# Antibody variants against a HicB-like antitoxin

Our target is a HicB-like antitoxin of toxin-antitoxin system domain-containing protein, or possibly one domain of it: MIREFNVVIEKDSDGYFVASIPNLKGCHTQAKSLDILMVRIQEAAEICLEFENQDSPSTEFVGIQKIVVEV

We start from this antibody Fv, with VH and VL each numbered sequentially: VH: EVQLVQSGAEVKKPGSSVKVSCKASGGSSNYLDFSWVRQAPGQGLEWMGGILDVFADTNYAQKFQGRVTITADESTSTAYMELSSLRSEDTAVYYCARPPTKREILGFDSWGQGTLVTVSS VL: NFMLTQPHSVSESPGKTVTISCTRSSGSIGSNYIYWYQQRPGSAPTTVIYRNTNRPSGVPDRFSGSIDSSSNSASLTISGLKTEDEADYYCQSFDLSVYLIVFGGGTKLTVL

Predicted structure:
Amino acid sequence: MIREFNVVIEKDSDGYFVASIPNLKGCHTQAKSLDILMVRIQEAAEICLEFENQDSPSTEFVGIQKIVVEV
Amino acid sequence: EVQLVQSGAEVKKPGSSVKVSCKASGGSSNYLDFSWVRQAPGQGLEWMGGILDVFADTNYAQKFQGRVTITADESTSTAYMELSSLRSEDTAVYYCARPPTKREILGFDSWGQGTLVTVSS
Amino acid sequence: NFMLTQPHSVSESPGKTVTISCTRSSGSIGSNYIYWYQQRPGSAPTTVIYRNTNRPSGVPDRFSGSIDSSSNSASLTISGLKTEDEADYYCQSFDLSVYLIVFGGGTKLTVL
């Protein structure tokens, strides 16, 4: 079965690319390049899915929206 | 099948530090996932912290934050746990533990023999 | 964070069946896998159950694990008790989102 996930990618102040998958709790990694990051996040997702169990809450992706907040 | 061999017992004075090693050998891969678990006399198992390589995570239980450092050396397949500012209540057997595979990362299927650390004045 | 609560001790006669409970304080017991470890006196722990119900190679089939959502607990059941089963037993779970490993307090099994 094929499942699709959205990966959020950010770059930290040390130059690392940081990836996370909102719909998979704890699924994240980092790397110095995007090519390596995508390999690592794929592996992390596969591992998180092995530890996902039937009683865990699930969510459906509906979108990404940017908002602006004055602070 | 992975075998974990830890460094020998140590006797330490309060305020000092201890560094315990854990060498993996046998059917291991070159992954660096390790946890450290301690057990005070007559007490239960207490997770101290660990390394999850795939997640680029090193984390420590809140109780030990600031006093414990967990590292690993890939070239020697050896993990280390250093505990500083030792107190008498740190007297315990310290175990390293690790999953048998890269994919089974949150269970422990291999345990070291334990290292007794005694902290006494 | 959550805690795993086990009875401090249990005892039973050889040949009988014992069940050791492991109750999760917050969140669902089914959210994360449960592992069980046996520790004989003076020895390192060994795994007897992984991922709720599975036995590692070499663990007798008289050891079984189960999950009960209604009581928010896991159980280790040992049938056909033998004197060699006398040990401490620990349940363990995790919270992957913050990389935290949680052990139960442990249960001393006495076989009389």

Every structure and binding outcome here is predicted by computation, and none has been measured.

## 1. VH Val54Ile and Asp57Thr

Let's begin in CDR-H2, with VH Val54Ile and Asp57Thr. The valine rests against the target's Glu43, Ala44 and Ile47, and its backbone hydrogen-bonds to Thr29 and Arg40. The aspartate hydrogen-bonds to target His28.

Owing to these substitutions, the predicted complex strengthens, and this mutant becomes the running best. Isoleucine keeps the backbone bonds and now packs against target Arg40 in place of Ile47, while threonine finds no steady partner. The extra methyl group at VH 54 may fill the site better, but this pair alone cannot tell us which substitution helps.

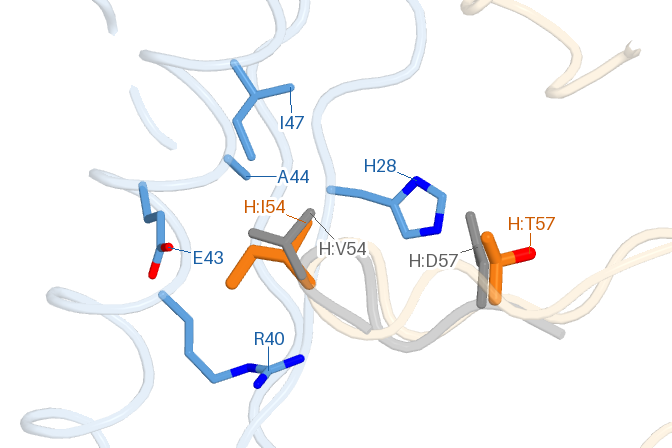
VH Val54Ile and Asp57Thr, with old side chains gray, new ones orange, and target His28, Arg40, Glu43, Ala44 and Ile47 blue. The close-ups each come from a single predicted structure, whose polar contacts are dashed; a bond that most other predictions lack is treated as absent in the text.

## 2. VH Arg103Ile and VL Tyr99Thr

Next we pair VH Arg103Ile with VL Tyr99Thr. The arginine forms a salt bridge with target Glu46, and the tyrosine both touches and hydrogen-bonds to target Gly26 and His28.

These substitutions, placed in the running best, shift predicted binding very unfavorably. The mutant cannot be positioned reliably on the target, so we have no new contacts to read. Losing either set of polar interactions could be responsible.

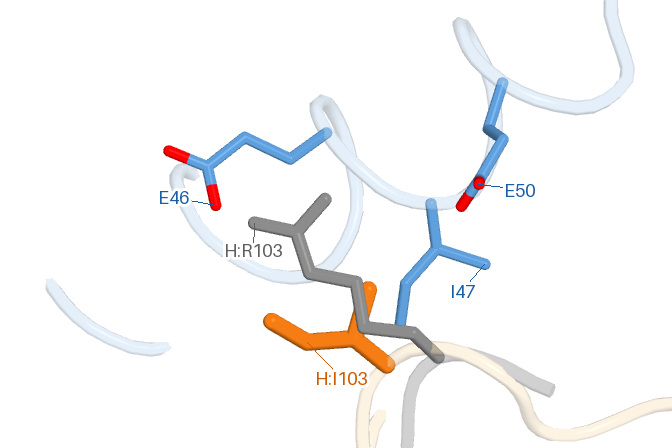
VH Arg103Ile, with target Glu46, Ile47 and Glu50.

## 3. VH Ile54Met and Phe55Leu

Now take VH Ile54Met and Phe55Leu. Both original residues lie on the target's helix, isoleucine against Arg40, Glu43 and Ala44, and phenylalanine against Ala44, Ile47 and Cys48.

Carrying this pair, the binder is expected to attach less firmly. Methionine reaches target Ile47 but loses the backbone hydrogen bond to Arg40, and leucine falls short of Ile47. Both replacements are hydrophobic, so shape probably matters at one position or both.

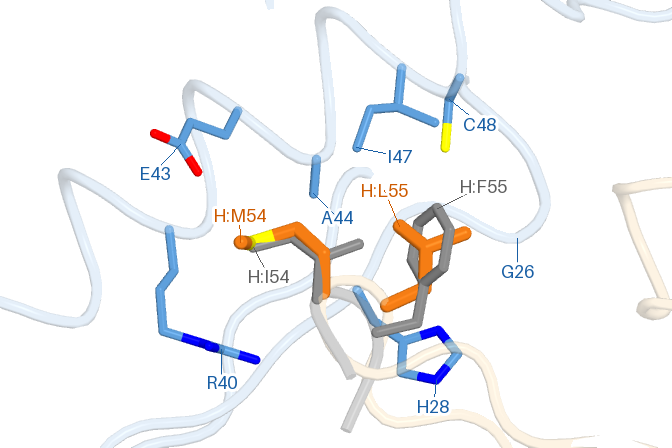
VH Ile54Met and Phe55Leu, with target residues including Arg40, Ala44, Ile47 and Cys48.

## 4. VH Ala56Glu

VH Ala56Glu puts a longer, acidic side chain where alanine touches Gln30, on a strand of the target.

The computed verdict on this mutant is a severely impaired binder. No trustworthy bound structure emerges. You might expect nearby target Arg40 to welcome an acid, but perhaps there is too little room, or the carboxylate sheds water without finding a good partner.

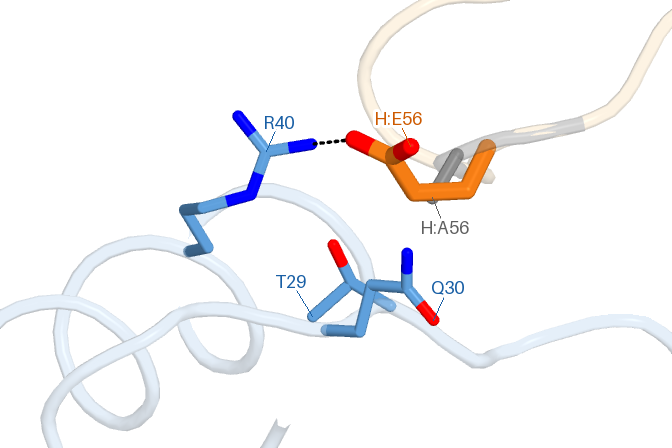
VH Ala56Glu, with target Thr29, Gln30 and Arg40.

## 5. VH Ala56Gln

What about VH Ala56Gln? It replaces the same alanine, against target Gln30, with a neutral side chain of glutamate's length.

For this substitution, the model expects binding to fall, though less steeply. Glutamine keeps the Gln30 contact and hydrogen-bonds to target Arg40, but Arg40 loses its bond to the VH Asp53 backbone and its packing with VH Ile54. Both mutants suggest that a long side chain crowds this spot, so alanine stays.

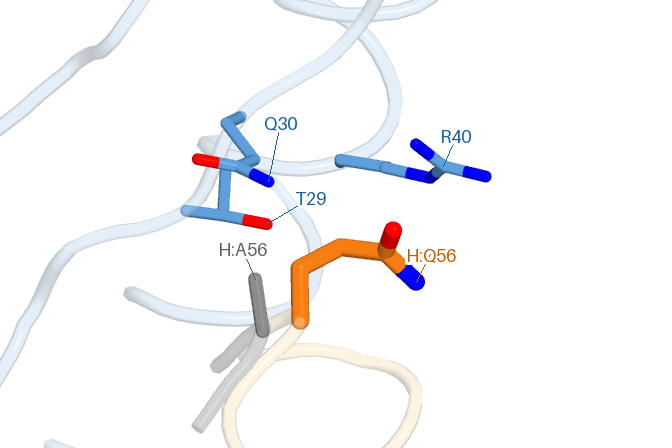
VH Ala56Gln, with target Thr29, Gln30 and Arg40.

## 6. VL Phe94Tyr

Over in CDR-L3, VL Phe94Tyr adds a hydroxyl to a ring that leans on target Phe51.

Owing to this substitution, the modelled complex strengthens, and we carry it forward. The ring keeps its packing, and tyrosine adds a hydrogen bond to the Phe51 backbone, which probably anchors the end of the helix. Elsewhere, VH Arg103 meets target Ile47, VH Glu104 meets Phe51, and the backbones of VL Ser31 and target Asn53 hydrogen-bond.

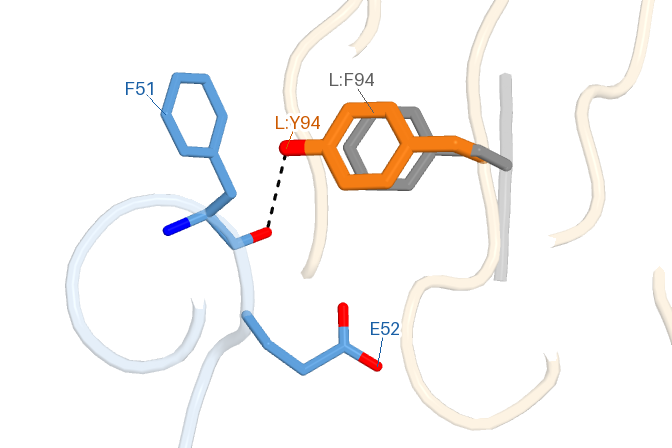
VL Phe94Tyr, with target Phe51 and Glu52.

## 7. VH Ile54Val

VH Ile54Val restores the starting residue. In the running best, isoleucine covers target Arg40, Glu43, Ala44 and Ile47.

Valine, placed in this background, shifts predicted binding unfavorably. It loses both the packing and the backbone hydrogen bond with Arg40. This time position 54 changes alone, so we can infer that isoleucine's extra reach is useful, and we keep it.

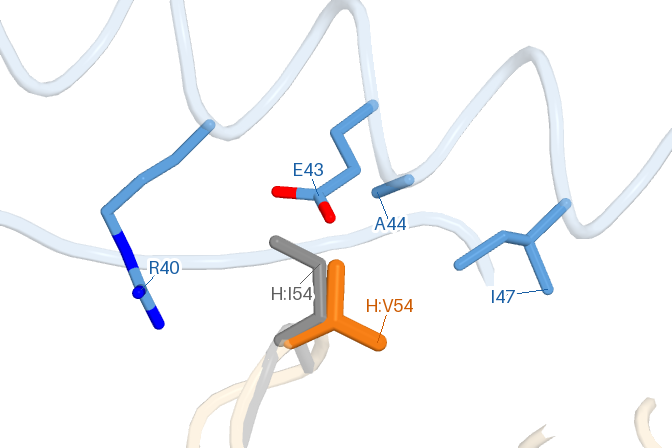
VH Ile54Val, with target Arg40, Glu43, Ala44 and Ile47.

## 8. VL Tyr35Ile

VL Tyr35Ile replaces a CDR-L1 ring that only grazes target Phe51.

Carrying isoleucine, the binder is predicted to attach far less firmly. The new residue has no lasting target contact, and the contacts that VH Arg103, VH Glu104 and VL Ser31 gained in mutant 6 disappear. The tyrosine's own light touch hardly explains so large an effect; it may brace the surrounding loops.

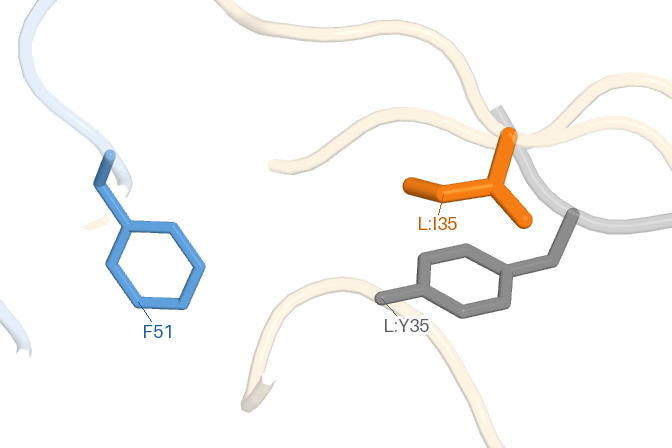
VL Tyr35Ile, with target Phe51.

## 9. VL Leu96His

Consider VL Leu96His, in CDR-L3. The leucine nestles among target Ile47, Cys48 and Glu52.

Here the predicted verdict is a greatly impaired binder. Histidine leaves those partners for target Lys25 and Phe51, and VL Ser31 and Asn32 lose hydrogen bonds to the target's backbone. A flat, polar ring seems a poor fit for the nonpolar patch at Ile47 and Cys48.

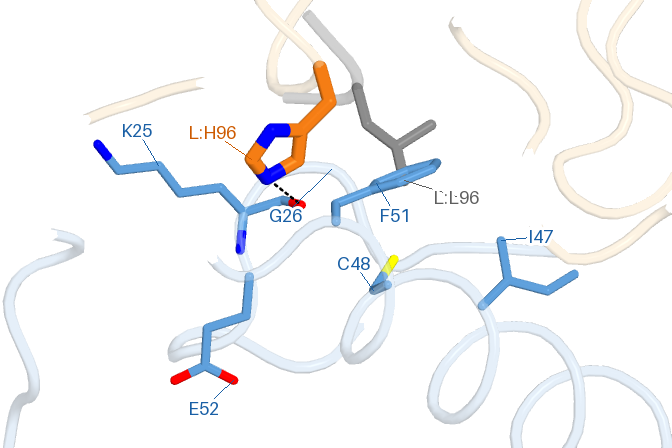
VL Leu96His, with target residues including Lys25, Ile47, Cys48, Phe51 and Glu52.

## 10. VH Arg103Gln and VL Arg51Gly

This mutant combines VH Arg103Gln and VL Arg51Gly. The VH arginine pairs with target Glu46 and touches Ile47, while the VL arginine pairs with target Glu50 and touches Phe51.

For these substitutions, the model expects binding to fall sharply. Glutamine only brushes Phe51, and glycine holds no steady contact. Removing positive charge and packing from an acidic helix face is the likely cost, although we cannot apportion it between the positions.

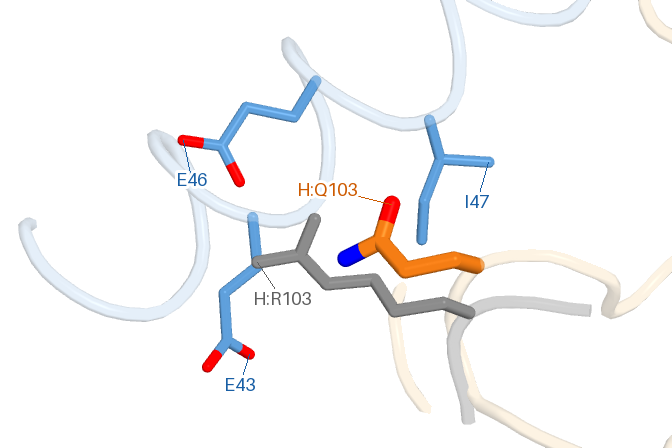
VH Arg103Gln, with target Glu43, Glu46 and Ile47.

## 11. VH Arg103Lys and VL Tyr33His

Now we have VH Arg103Lys with VL Tyr33His. The arginine, remember, engages target Glu46 and Ile47, and the tyrosine lies against target Phe51.

Owing to this pair, the computed complex weakens greatly. Histidine still touches Phe51, but lysine merely skims Glu46 and Ile47, with no salt bridge. Arginine's reach and broad guanidinium group may matter beyond its charge, but each mutant replacing it also carries another substitution.

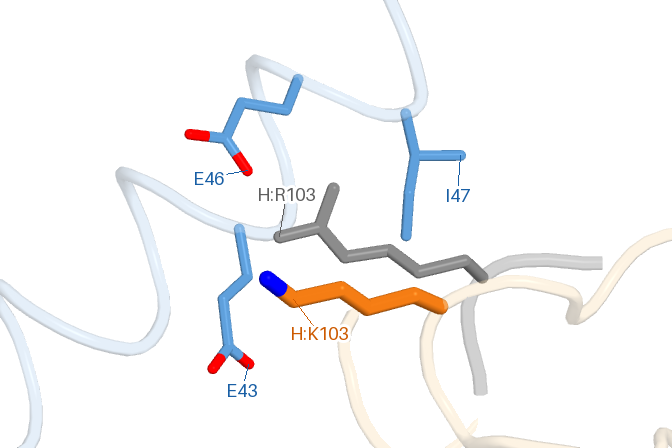
VH Arg103Lys, with target Glu43, Glu46 and Ile47.

## 12. VL Arg51Asp

VL Arg51Asp reverses a charge in CDR-L2, where arginine lies across target Glu50 and Phe51 and forms a salt bridge with the glutamate.

Aspartate, placed in the running best, shifts expected binding very unfavorably. The prediction settles on no dependable arrangement. A short acid would plausibly repel Glu50 while also giving up the packing against Phe51.

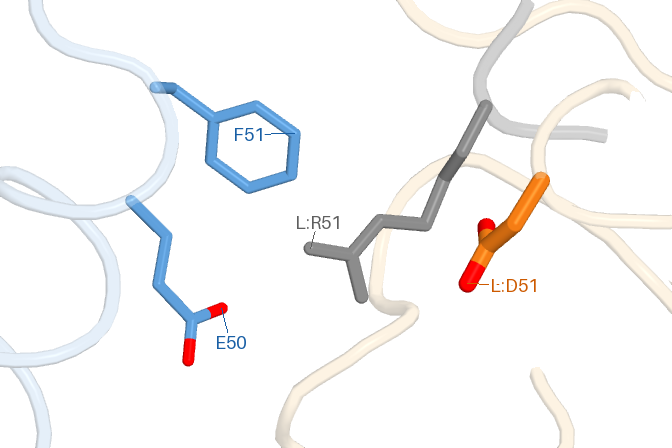
VL Arg51Asp, with target Glu50 and Phe51.

## 13. VH Glu104Gly and VL Leu96Ile

Next come VH Glu104Gly and VL Leu96Ile. The glutamate rests on target Phe51, and the leucine on target Ile47, Cys48 and Glu52.

Carrying both, the binder is predicted to attach much less firmly, and its placement is too uncertain to give contacts. Glycine may loosen CDR-H3, or isoleucine's branch near the backbone may fit badly in CDR-L3.

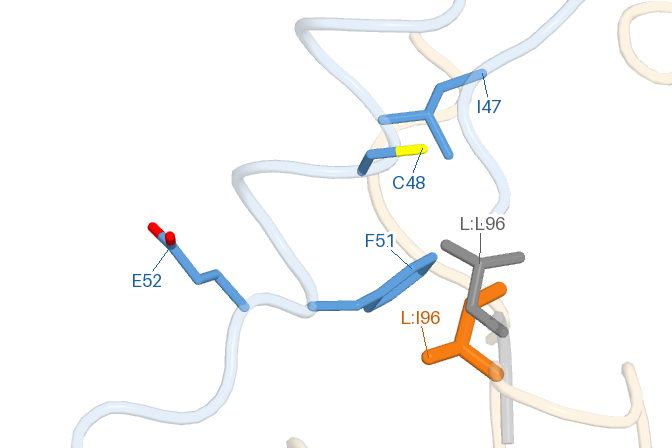
VL Leu96Ile, with target Ile47, Cys48, Phe51 and Glu52.

## 14. VL Tyr94His

With VL Tyr94His, we revisit the ring that packs against target Phe51 and hydrogen-bonds to its backbone.

The modelled verdict is an impaired binder. Histidine makes only glancing contact with Phe51, and the hydrogen bond is gone, as are those from VL Ser31 and Asn32 to the target's backbone. Tyrosine apparently combines the reach that histidine lacks with the donor that phenylalanine lacks.

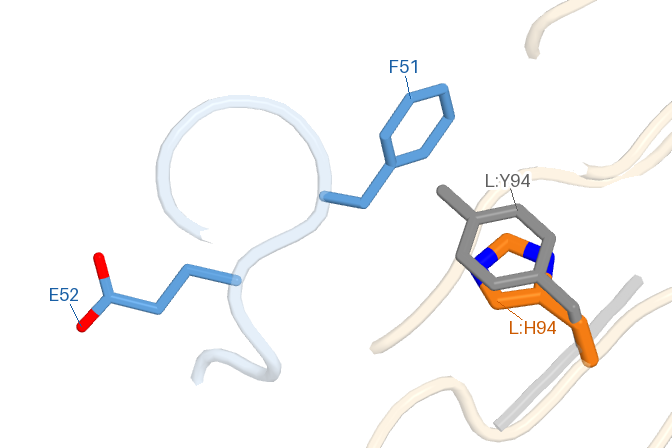
VL Tyr94His, with target Phe51 and Glu52.

## 15. VH Glu104Thr

VH Glu104Thr changes only the CDR-H3 glutamate that lies against target Phe51.

For this substitution, the model expects binding to fall steeply, and it offers no reliable complex to inspect. Threonine, like glycine earlier, may be too short to keep that packing, or may alter the loop's shape. Glutamate stays.

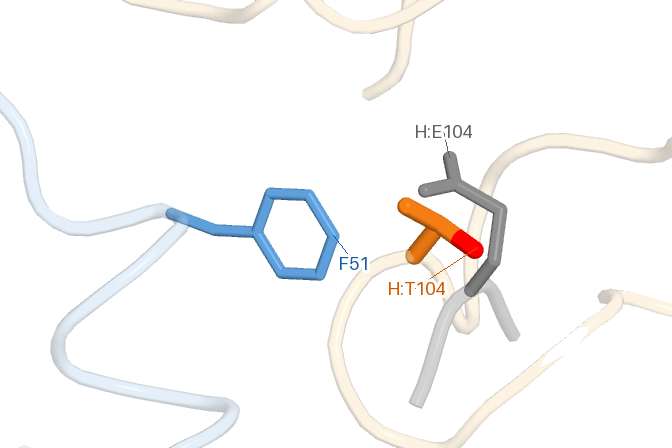
VH Glu104Thr, with target Phe51.

## 16. VH Ile105Pro

One residue along, VH Ile105Pro puts a ring into the CDR-H3 backbone, where isoleucine touches target Ile47.

Owing to the proline, the predicted complex strengthens, giving us a new running best. Proline keeps the Ile47 contact. VL Tyr33 now packs against and hydrogen-bonds to target Glu50, while VL Arg51 loses its salt bridge there and VL Leu96 leaves Ile47. Those trades don't clearly explain the gain; proline may hold the loop in a suitable shape.

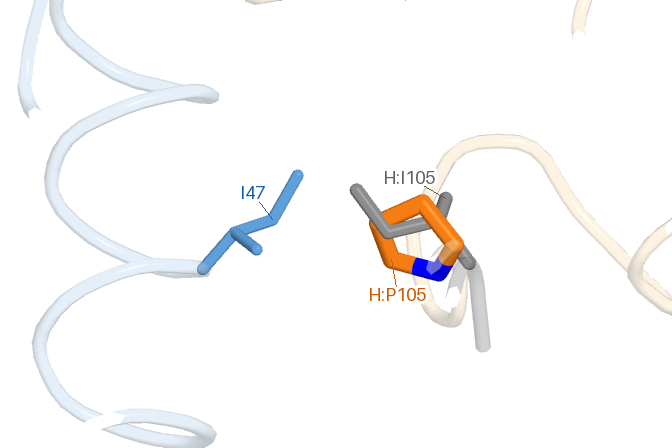
VH Ile105Pro, with target Ile47.

## 17. VL Ser97Met

VL Ser97Met lengthens a CDR-L3 side chain that touches Lys25, in a loop of the target.

Methionine, placed in the running best, shifts computed binding unfavorably. It keeps Lys25 and reaches target Glu52, but VL Tyr99 lets go of target Gly26, and VH Ala56 of target Thr29. The added bulk may nudge the binder off this loop and strand, so serine stays.

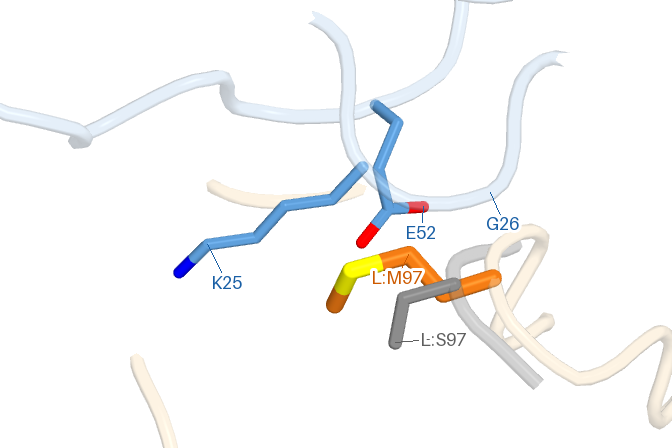
VL Ser97Met, with target Lys25, Gly26 and Glu52.

## The overall best design

That leaves mutant 16 as the overall best, with predicted binding far better than the start. It carries VH Val54Ile, Asp57Thr and Ile105Pro, together with VL Phe94Tyr.

Here is its sequence: VH: EVQLVQSGAEVKKPGSSVKVSCKASGGSSNYLDFSWVRQAPGQGLEWMGGILDIFATTNYAQKFQGRVTITADESTSTAYMELSSLRSEDTAVYYCARPPTKREPLGFDSWGQGTLVTVSS VL: NFMLTQPHSVSESPGKTVTISCTRSSGSIGSNYIYWYQQRPGSAPTTVIYRNTNRPSGVPDRFSGSIDSSSNSASLTISGLKTEDEADYYCQSYDLSVYLIVFGGGTKLTVL

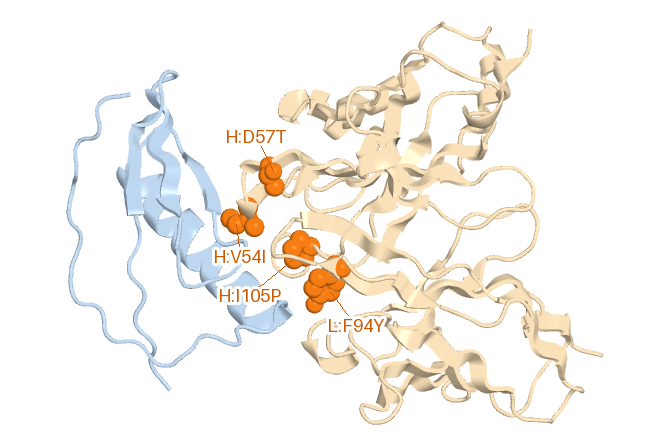
The whole final complex, with the target pale blue, the binder pale orange, and side chains that differ from the start as orange spheres.

## What this target wants

So what do the predictions favor? They favor a binder that covers the target's helix from Arg40 to Phe51 with closely fitted side chains. At one end, that means isoleucine at VH 54, probably phenylalanine at VH 55, and a small residue at VH 56. At the other, it means leucine at VL 96 against target Cys48, and tyrosine at VL 94 to pack and hydrogen-bond with target Phe51. VH Glu104 and VL Tyr35 are worth keeping near that same ring, and proline suits VH 105, against target Ile47.

Along the helix's acidic side, the favored design pairs VH Lys102 with target Glu43 and VH Arg103 with target Glu46, though neither is tested alone. It also keeps arginine at VL 51, packed against target Phe51 even without a salt bridge.

The predictions argue against an acid at VL 51, long side chains at VH 56 or VL 97, histidine at VL 94 or 96, and shorter, branched replacements at VL 35 or VH 104. And when a substitution adds a contact, look at its neighbors, because the predicted fit can still worsen if they lose theirs.